# Shaping a minibinder for segregation and condensation protein B

The target was segregation and condensation protein B from Chloroflexota, possibly just one domain of it.

Target sequence: MLIEKHRHSSLTLENLIESLLFVAEGPVSLAQIATALDTTPKQVKLALQELEETYQQRGLQLQHIRGRVQITTKPQSSSYIEKFLGLESQQKLTTAALETLAIVAYSQPVSRPQIDGIRGVNSDSVIKNLMFKGLIEETGRSDGPGRAILYSTTSSFLQHFGISSISDMPSIDENEQKPQTTTEQDQDDHIDSIEHKNNTINNLTNAS

Starting binder sequence: SESFENLTPEELEAKMDRRIDEFIDKMKENSDSISPEGAEAFREILKRVFRRYLRAYRREHGGDGDDDFLD

Here is the predicted structure of the unmutated complex.
Amino acid sequence: MLIEKHRHSSLTLENLIESLLFVAEGPVSLAQIATALDTTPKQVKLALQELEETYQQRGLQLQHIRGRVQITTKPQSSSYIEKFLGLESQQKLTTAALETLAIVAYSQPVSRPQIDGIRGVNSDSVIKNLMFKGLIEETGRSDGPGRAILYSTTSSFLQHFGISSISDMPSIDENEQKPQTTTEQDQDDHIDSIEHKNNTINNLTNAS
Amino acid sequence: SESFENLTPEELEAKMDRRIDEFIDKMKENSDSISPEGAEAFREILKRVFRRYLRAYRREHGGDGDDDFLD
């Protein structure tokens, strides 16, 4: 039995998860954690909730992005960390960049043609700049003809805006619902394809 | 709280504006990286982007066929 297996130490499931997240090079899925610790994603989720509570009084936090999780610093410490590391990350975002970020955050995963359609101008250079700054990233391809590249926000976006999950973004998803378009690939714990705000916003209708 | 399917465009805008305001106020409490001026700019951008989505949605489902996306 998996729980009995880790009794070789005083470490709990929560403690072991913390160790894995500490050494991981980026966000990790619950399934990866569950496999490594010979347990289930459900048990991992419960342990993560406990770990998250312990971080409320610490300088670290858990960040959730597209069904994955990582340990990171609290956003409130960002200026101190930047100073400590000698980084100049005080580049103010232009209005064009903020507008593009808002569209991606609301509609992710979203294609450049969709972004251009909402903005009314070409967004190629703004998207490249936001990718270079690490605020958005490529996260898949559309199912439509052309299979356009899809963009989504990153953990750096969450950190920059002081939110712990993209689900903290405002939404009109109180069952306006309509067709939920998920990617056909990877519907498990990979929430970046499931957390498709574009569907909820684009399905505003009073026709049922 | 209410069904969004039965709201007028003005009611939908007001409801979303309230949610955006709540989000921005929470963001200002939680972020050290964004200035108060930046937060207010983002508030207005989110509201403007939502209005563009709503207009685009109505045009596509209203059957106009005209490309009336706002710039």
């Amino acid at each position: 039995m998996l729980i009995e297996k880790h009794r070789h130490s005083s470490l709990t499931l929560e403690n072991l998860i913390e160790s894995l997240l500490f050494v991981a090079e980026g966000p990790v899925s619950l399934a990866q954690i569950a496999t490594a610790l010979d347990t289930t994603p459900k048990q991992v989720k419960l342990a993560l909730q406990e770990l998250e509570e312990t971080y409320q009084q610490r300088g670290l936090q858990l960040q959730h992005i597209r069904g994955r999780v990582q340990i990171t610093t609290k956003p409130q410490s960002s200026s101190y960390i930047e100073k400590f590391l000698g980084l100049e990350s005080q580049q103010k975002l232009t209005t064009a960049a903020l507008e593009t970020l808002a569209i991606v955050a609301y509609s992710q995963p979203v294609s450049r043609p969709q972004i251009d359609g909402i903005r009314g101008v070409n967004s190629d250079s703004v998207i490249k700049n936001l990718m270079f700054k690490g605020l958005i990233e490529e996260t898949g391809r559309s199912d439509g003809p052309g299979r356009a590249i899809l963009y989504s926000t990153t953990s750096s976006f969450l950190q920059h805006f002081g939110i712990s999950s993209i689900s903290d973004m405002p939404s009109i998803d109180e069952n306006e619902q309509k067709p939920q378009t998920t990617t056909e690939q990877d519907q498990d714990d990979h929430i970046d394809s499931i957390e498709h705000k574009n569907n909820t916003i684009n399905n505003l209708t009073n026709a049922s | 709280s209410e069904s969004f399917e039965n709201l007028t465009p003005e009611e939908l805008e007001a409801k979303m504006d309230r949610r955006i305001d709540e989000f921005i106020d929470k963001m200002k409490e939680n972020s050290d990286s964004i200035s108060p001026e930046g937060a207010e700019a983002f508030r207005e951008i989110l509201k403007r982007v939502f209005r563009r989505y709503l207009r685009a949605y109505r045009r596509e489902h209203g059957g106009d066929g005209d490309d009336d996306f706002l710039d």

Every structure and binding effect described here was predicted by computation, and none was measured.

## The first helix and the loop beyond it

The first mutant combined M16E, R19Q and F23L in the binder's first helix. Met16 had rested on target Tyr106 and Pro170 through Ile172, Arg19 had formed a salt bridge with target Glu174, and Phe23 had covered target Ile163 and Asp168 through Pro170. With these substitutions, predicted affinity fell sharply, and the starting design remained the baseline. No reliable pose emerged. Putting a charge on a largely nonpolar patch while removing a salt bridge may have been too costly.

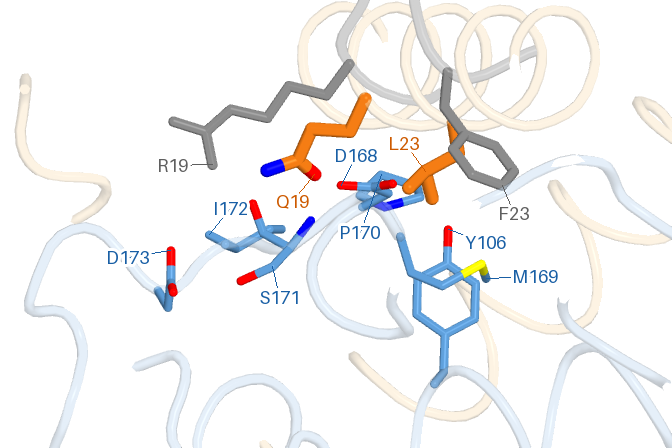
F23L and R19Q, with the mutant laid onto the earlier pose near target Tyr106 and Asp168 through Asp173; old side chains are gray, new ones orange and target residues blue. The close-ups each come from a single predicted structure, whose polar contacts are dashed; a bond that most other predictions lack is treated as absent in the text.

Next came E2Q, I20L and F23V. Binder Glu2 had no lasting contact, Ile20 touched target Pro170, and Phe23 lay as before. The prediction was a steep decline from the baseline, again without a dependable pose. Valine, short and a poor helix former, may have left the surface around target Ile163 and Met169 uncovered.

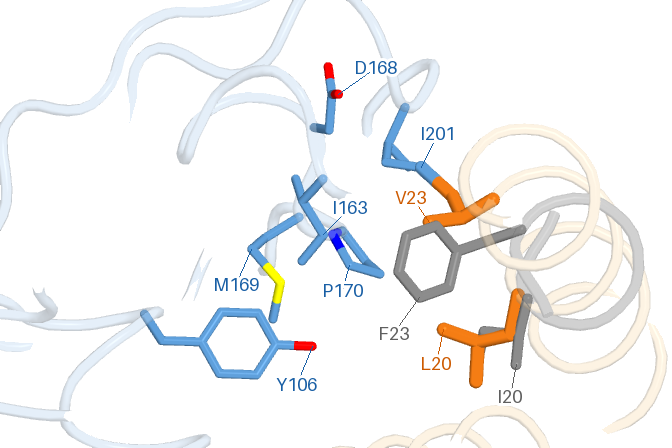
F23V and I20L near target Tyr106, Ile163, Met169 and Pro170.

S33K and A41E changed a binder loop serine that touched target His160 and a second-helix alanine with no steady partner. Predicted affinity improved, and this mutant became the baseline. In a shifted pose, Lys33 kept the contact with target His160, reached Ser78 and formed a salt bridge with Glu82. Binder Glu41 hydrogen-bonded to target Thr95 and lay against Leu98. Both longer side chains found polar partners, so either or both could have contributed.

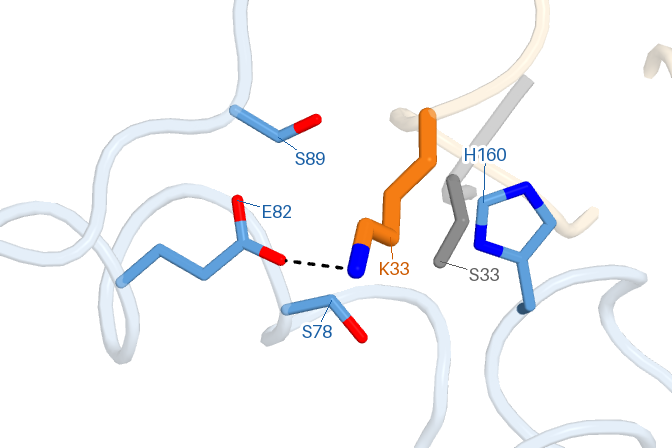
S33K with target Ser78, Glu82 and His160.

F23Y, F42Y and E60M followed. Binder Phe23 sat on target Ile163, Met169 and Pro170, Phe42 sat on target Leu98 and Phe161, and Glu60 had no regular contact. This mutant's predicted hold was much weaker, and it could not be placed with confidence. Each tyrosine added a hydroxyl at a nonpolar contact, where it may have lacked room or a hydrogen-bond partner.

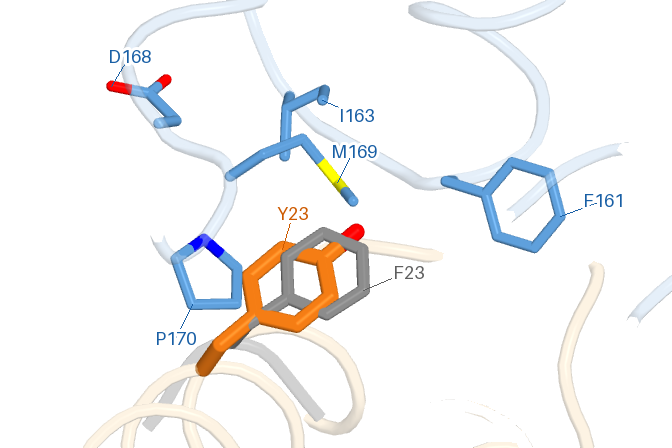
F23Y among target Phe161, Ile163, Met169 and Pro170.

K15L and K33L replaced two binder lysines, the first free of the target and the second engaged with target Ser78, Glu82 and His160. The computed effect on binding was strongly unfavorable, and no trustworthy pose was found. Leucine could not pair with Glu82, a plausible cost, although K15L may also have disturbed the binder itself.

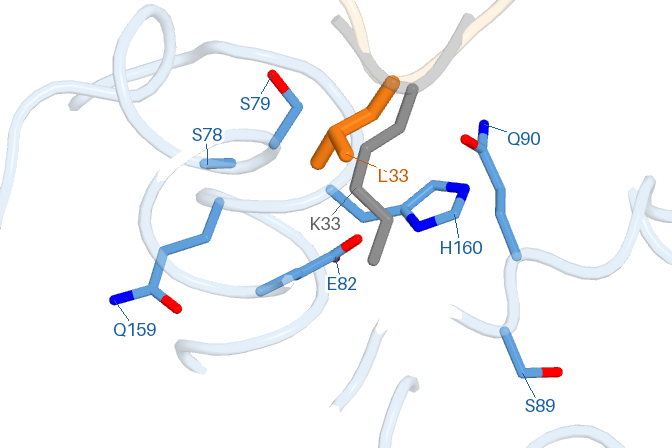
K33L near target Ser78, Glu82 and His160.

## The rim of the interface

F4Y, D32E and E41A were tested together. Binder Phe4 touched target Ile172 and Asp173, Asp32 hydrogen-bonded to target Ser79, and Glu41 engaged target Thr95 and Leu98. According to the model, binding decreased. The pose moved, and Tyr4 gained a hydrogen bond to the backbone of target Ser171, but Glu32 only leaned on target Gln76 and Ala41 had no steady partner. Binder Met16 and Phe50 also left target Tyr106. The losses apparently outweighed the new bond.

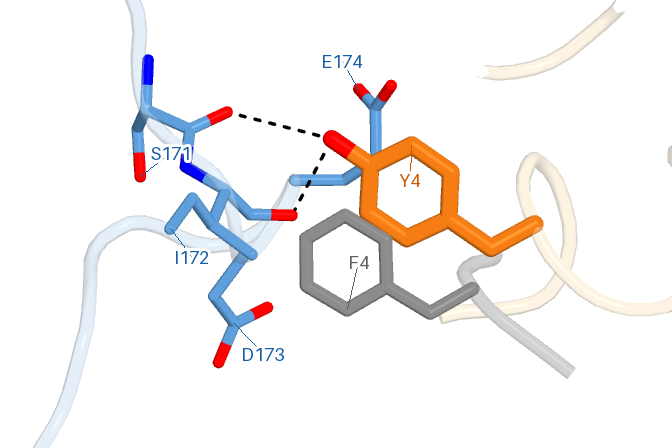
F4Y beside target Ser171 through Glu174.

The next mutant carried E11Q, F23L and G38E. Of the three old binder residues, only Phe23 consistently touched the target, at Ile163, Met169 and Pro170. Predicted affinity rose, making this the baseline. With the pose adjusted, Leu23 lay on target Ile163, Asp168 and Met169, Glu38 reached target Lys92, and Gln11 stayed clear. Replacing glycine may have steadied the second helix while bringing an acid near a lysine. Leucine was evidently acceptable at 23, which pointed to M16E or R19Q as the likelier trouble in the first mutant.

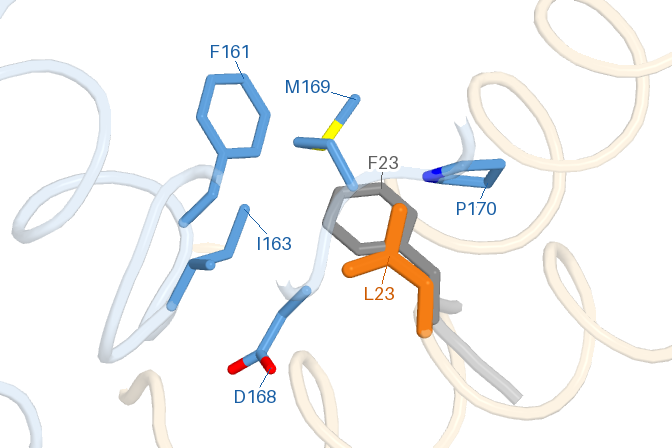
F23L with target Ile163, Asp168, Met169 and Pro170.

K33R, E38P and F69E came next. Binder Lys33 had its salt bridge to target Glu82 and a hydrogen bond to His160, Glu38 rested on target Lys92, and Phe69 had no stable contact. The model showed a large drop from the baseline. Arg33 lay against target Tyr80 instead, Pro38 and Glu69 made no lasting contacts, and binder Ser31 lost its hydrogen bond to the backbone of target His160. Keeping a positive charge had not preserved the loop's contacts, though proline may also have distorted the neighboring helix.

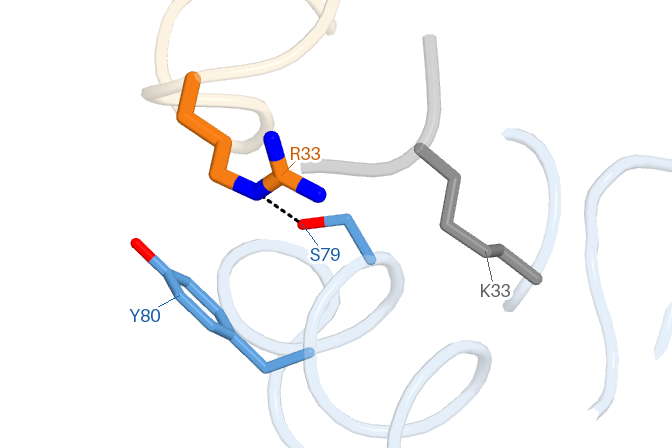
K33R near target Ser79 and Tyr80, with the old binder laid onto the new pose.

## The faces of the two helices

K33I and F42I replaced that same binder lysine and the ring lying on target Leu98 and Phe161. Predicted affinity was badly compromised. Ile42 kept both partners, but Ile33 retained only a nonbonded contact with target His160, and binder Glu41 lost its bond to target Thr95 as the pose shifted. As with K33L, the missing charge was a suspect, although the smaller residue at 42 may have fitted less snugly.

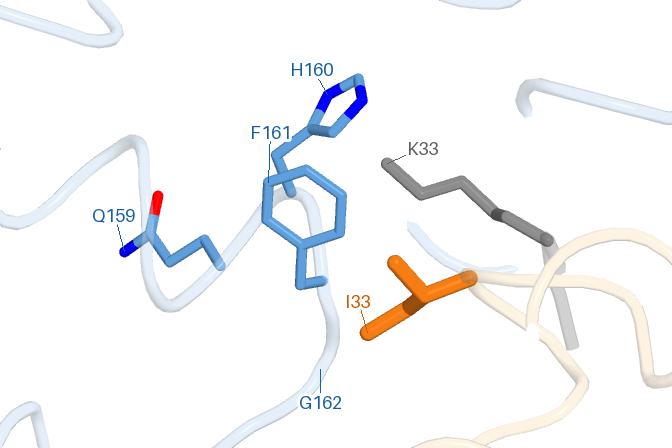
K33I beside target Gln159 through Gly162, with the old binder laid onto the new pose.

R19H, V49W and R52K touched both helices. Binder Arg19 and Arg52 formed salt bridges with target Glu174 and Glu99, respectively, while Val49 nestled against target Ala102, Ile103 and Tyr106. The mutant's modelled grip was far weaker. Both salt bridges vanished, Trp49 lay on target Ile103 and Ile118, and Lys52 only grazed Ile118. Binder Tyr53 also lost target Ser107 and Ile118. Tryptophan was probably too bulky for the valine's place and may have pushed the helix out of position.

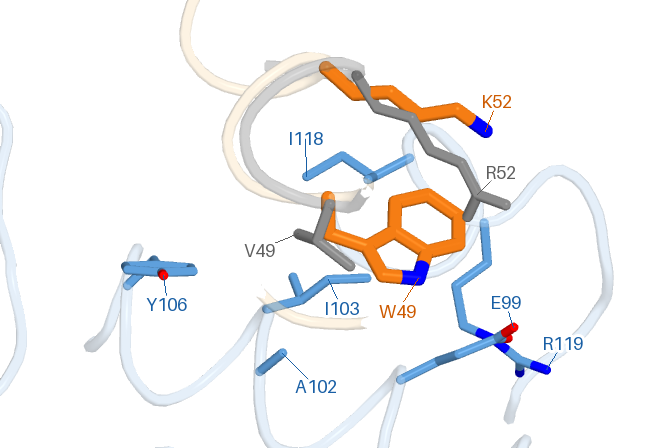
V49W and R52K with target Glu99, Ala102, Ile103, Tyr106 and Ile118.

L23Q, M27F and H61F were then combined. Binder Leu23 covered target Ile163, Asp168 and Met169, Met27 touched target Phe161 and Ile163, and His61 had no steady partner. The predicted effect was highly unfavorable, with no credible pose. A polar amide at 23, a rigid ring at 27, or both may have spoiled the close nonpolar fit around target Ile163.

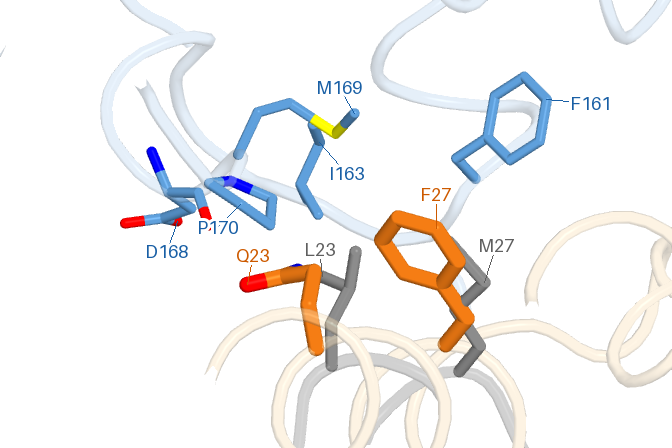
L23Q and M27F near target Phe161, Ile163 and Met169.

## The binder's loops and neighboring helix positions

E2I and D32S removed two acids from the binder. Glu2 had no regular contact, and Asp32 leaned on target Gln76. In the model, the pair increased binding, and the mutant became the baseline. The pose shifted, Ile2 formed a backbone-to-backbone hydrogen bond with target Ser171, and Ser32 had no steady contact. Binder Arg52 regained a bond to the backbone of target Ile118, although binder Glu60 came close to the like-charged target Glu174. Shedding negative charge may have suited the acidic surroundings, but the contacts did not single out either substitution.

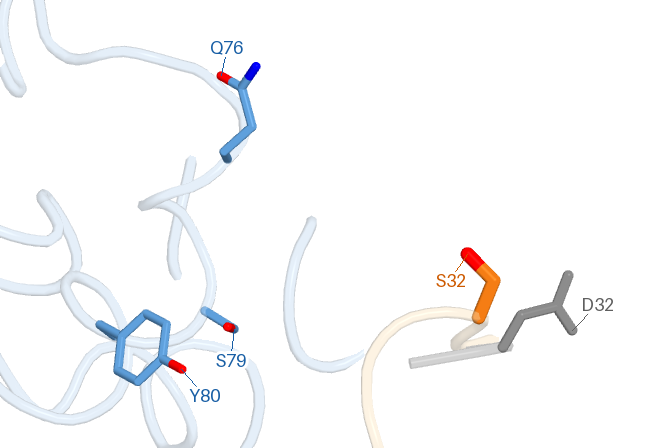
D32S near target Gln76, Ser79 and Tyr80.

E37Q and F42G altered the second helix, where binder Glu37 had no lasting partner and Phe42 lay across target Leu98, Ala102 and Phe161. Predicted affinity fell steeply. Neither new residue held a contact, and in the shifted pose binder Glu41 lost target Thr95 and Leu98. Glycine probably both emptied a hydrophobic site and loosened the helix.

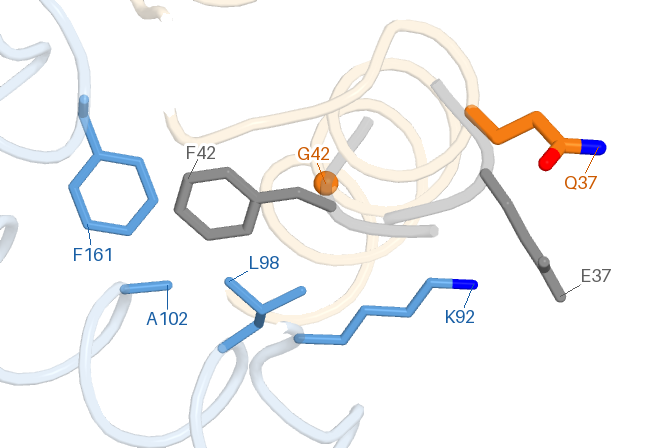
F42G and E37Q with target Lys92, Leu98, Ala102 and Phe161.

L23F and S31G followed. Binder Leu23 touched target Ile163 and Met169, while Ser31 hydrogen-bonded to the backbone of target His160 and rested on Phe161. The prediction was a decline from the baseline. Phe23 added contacts with target Asp168 and Pro170, but Gly31 merely brushed target Pro75 and Gln76, and binder Met27 left target Ile163. Losing the serine's anchor was a plausible cause, though the larger ring may have contributed to the shift in pose.

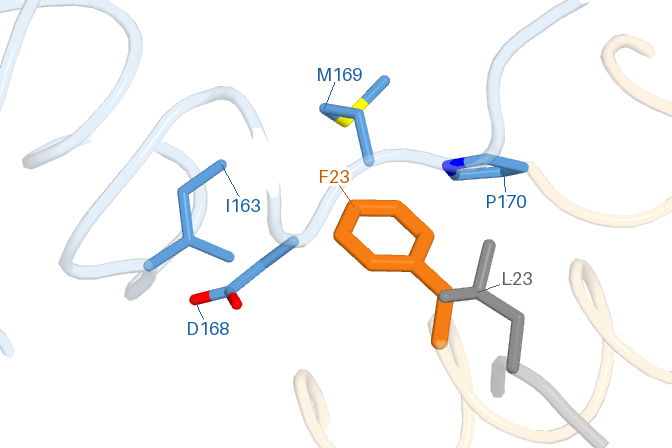
L23F with target Ile163, Asp168, Met169 and Pro170.

E5T and I20W replaced binder Glu5, which had no steady contact, and Ile20, which only skimmed target Tyr106 and Pro170. Predicted affinity was reduced. Thr5 stayed clear and Trp20 hydrogen-bonded to target Tyr106, but the pose moved, with binder Phe50 losing that tyrosine and Val49 trading target Ala102 for Ile103. The large indole may have gained its bond at the expense of the second helix's packing.

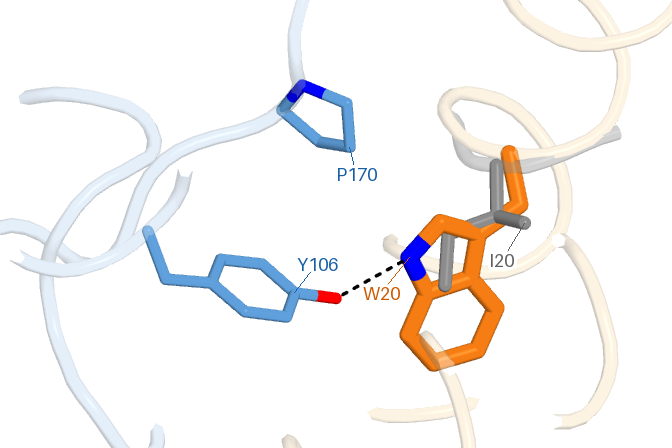
I20W with target Tyr106 and Pro170, with the old binder laid onto the new pose.

## What the target asks of a binder

The best design was the baseline reached with E2I and D32S, which also carried E11Q, F23L, S33K, G38E and A41E. It was predicted to bind far better than the start, with a confidently modelled interface.

Best binder sequence: SISFENLTPEQLEAKMDRRIDELIDKMKENSSKISPEEAEEFREILKRVFRRYLRAYRREHGGDGDDDFLD

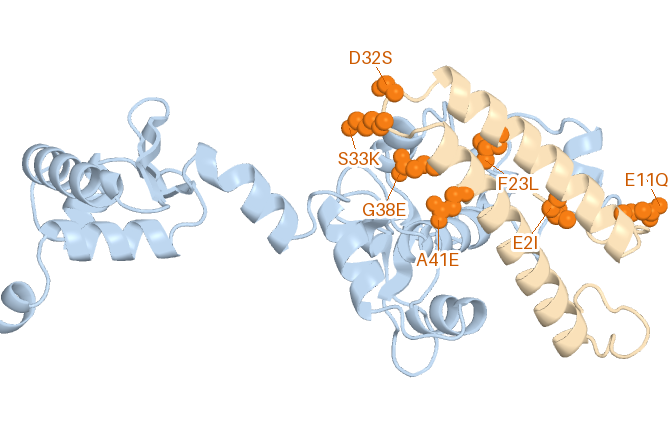
The whole final complex, with the target pale blue, the binder pale orange and side chains that differ from the start as orange spheres.

Because substitutions always came in groups, preferences at single positions remained inferences. The predictions favored a hydrophobic center, with binder Leu23 and Met27 over target Phe161, Ile163 and Met169, and Met16 on target Pro170. On the second helix, they favored keeping Phe42, Ile45, Leu46, the compact Val49 and Phe50 along the target surface formed by Leu98, Ala102, Tyr106 and Ile172.

Around that center, they favored polar side chains that reached partners: binder Ser31 to the backbone of target His160, Glu38 to Lys92, Glu41 to Thr95, Arg52 to Glu99 and Tyr53 to Ser107. Lysine was preferred at binder position 33, although in the final model it rested on target His160 without its earlier salt bridge. Uncharged residues at 2 and 32 were favored as a pair.

The predictions argued against mutants with polar groups or valine at 23, anything but phenylalanine among the residues tried at 42, tryptophan at 20 or 49, glycine at 31 or proline at 38. They favored preserving the fit of both helices and their connecting loop over gaining any one new contact.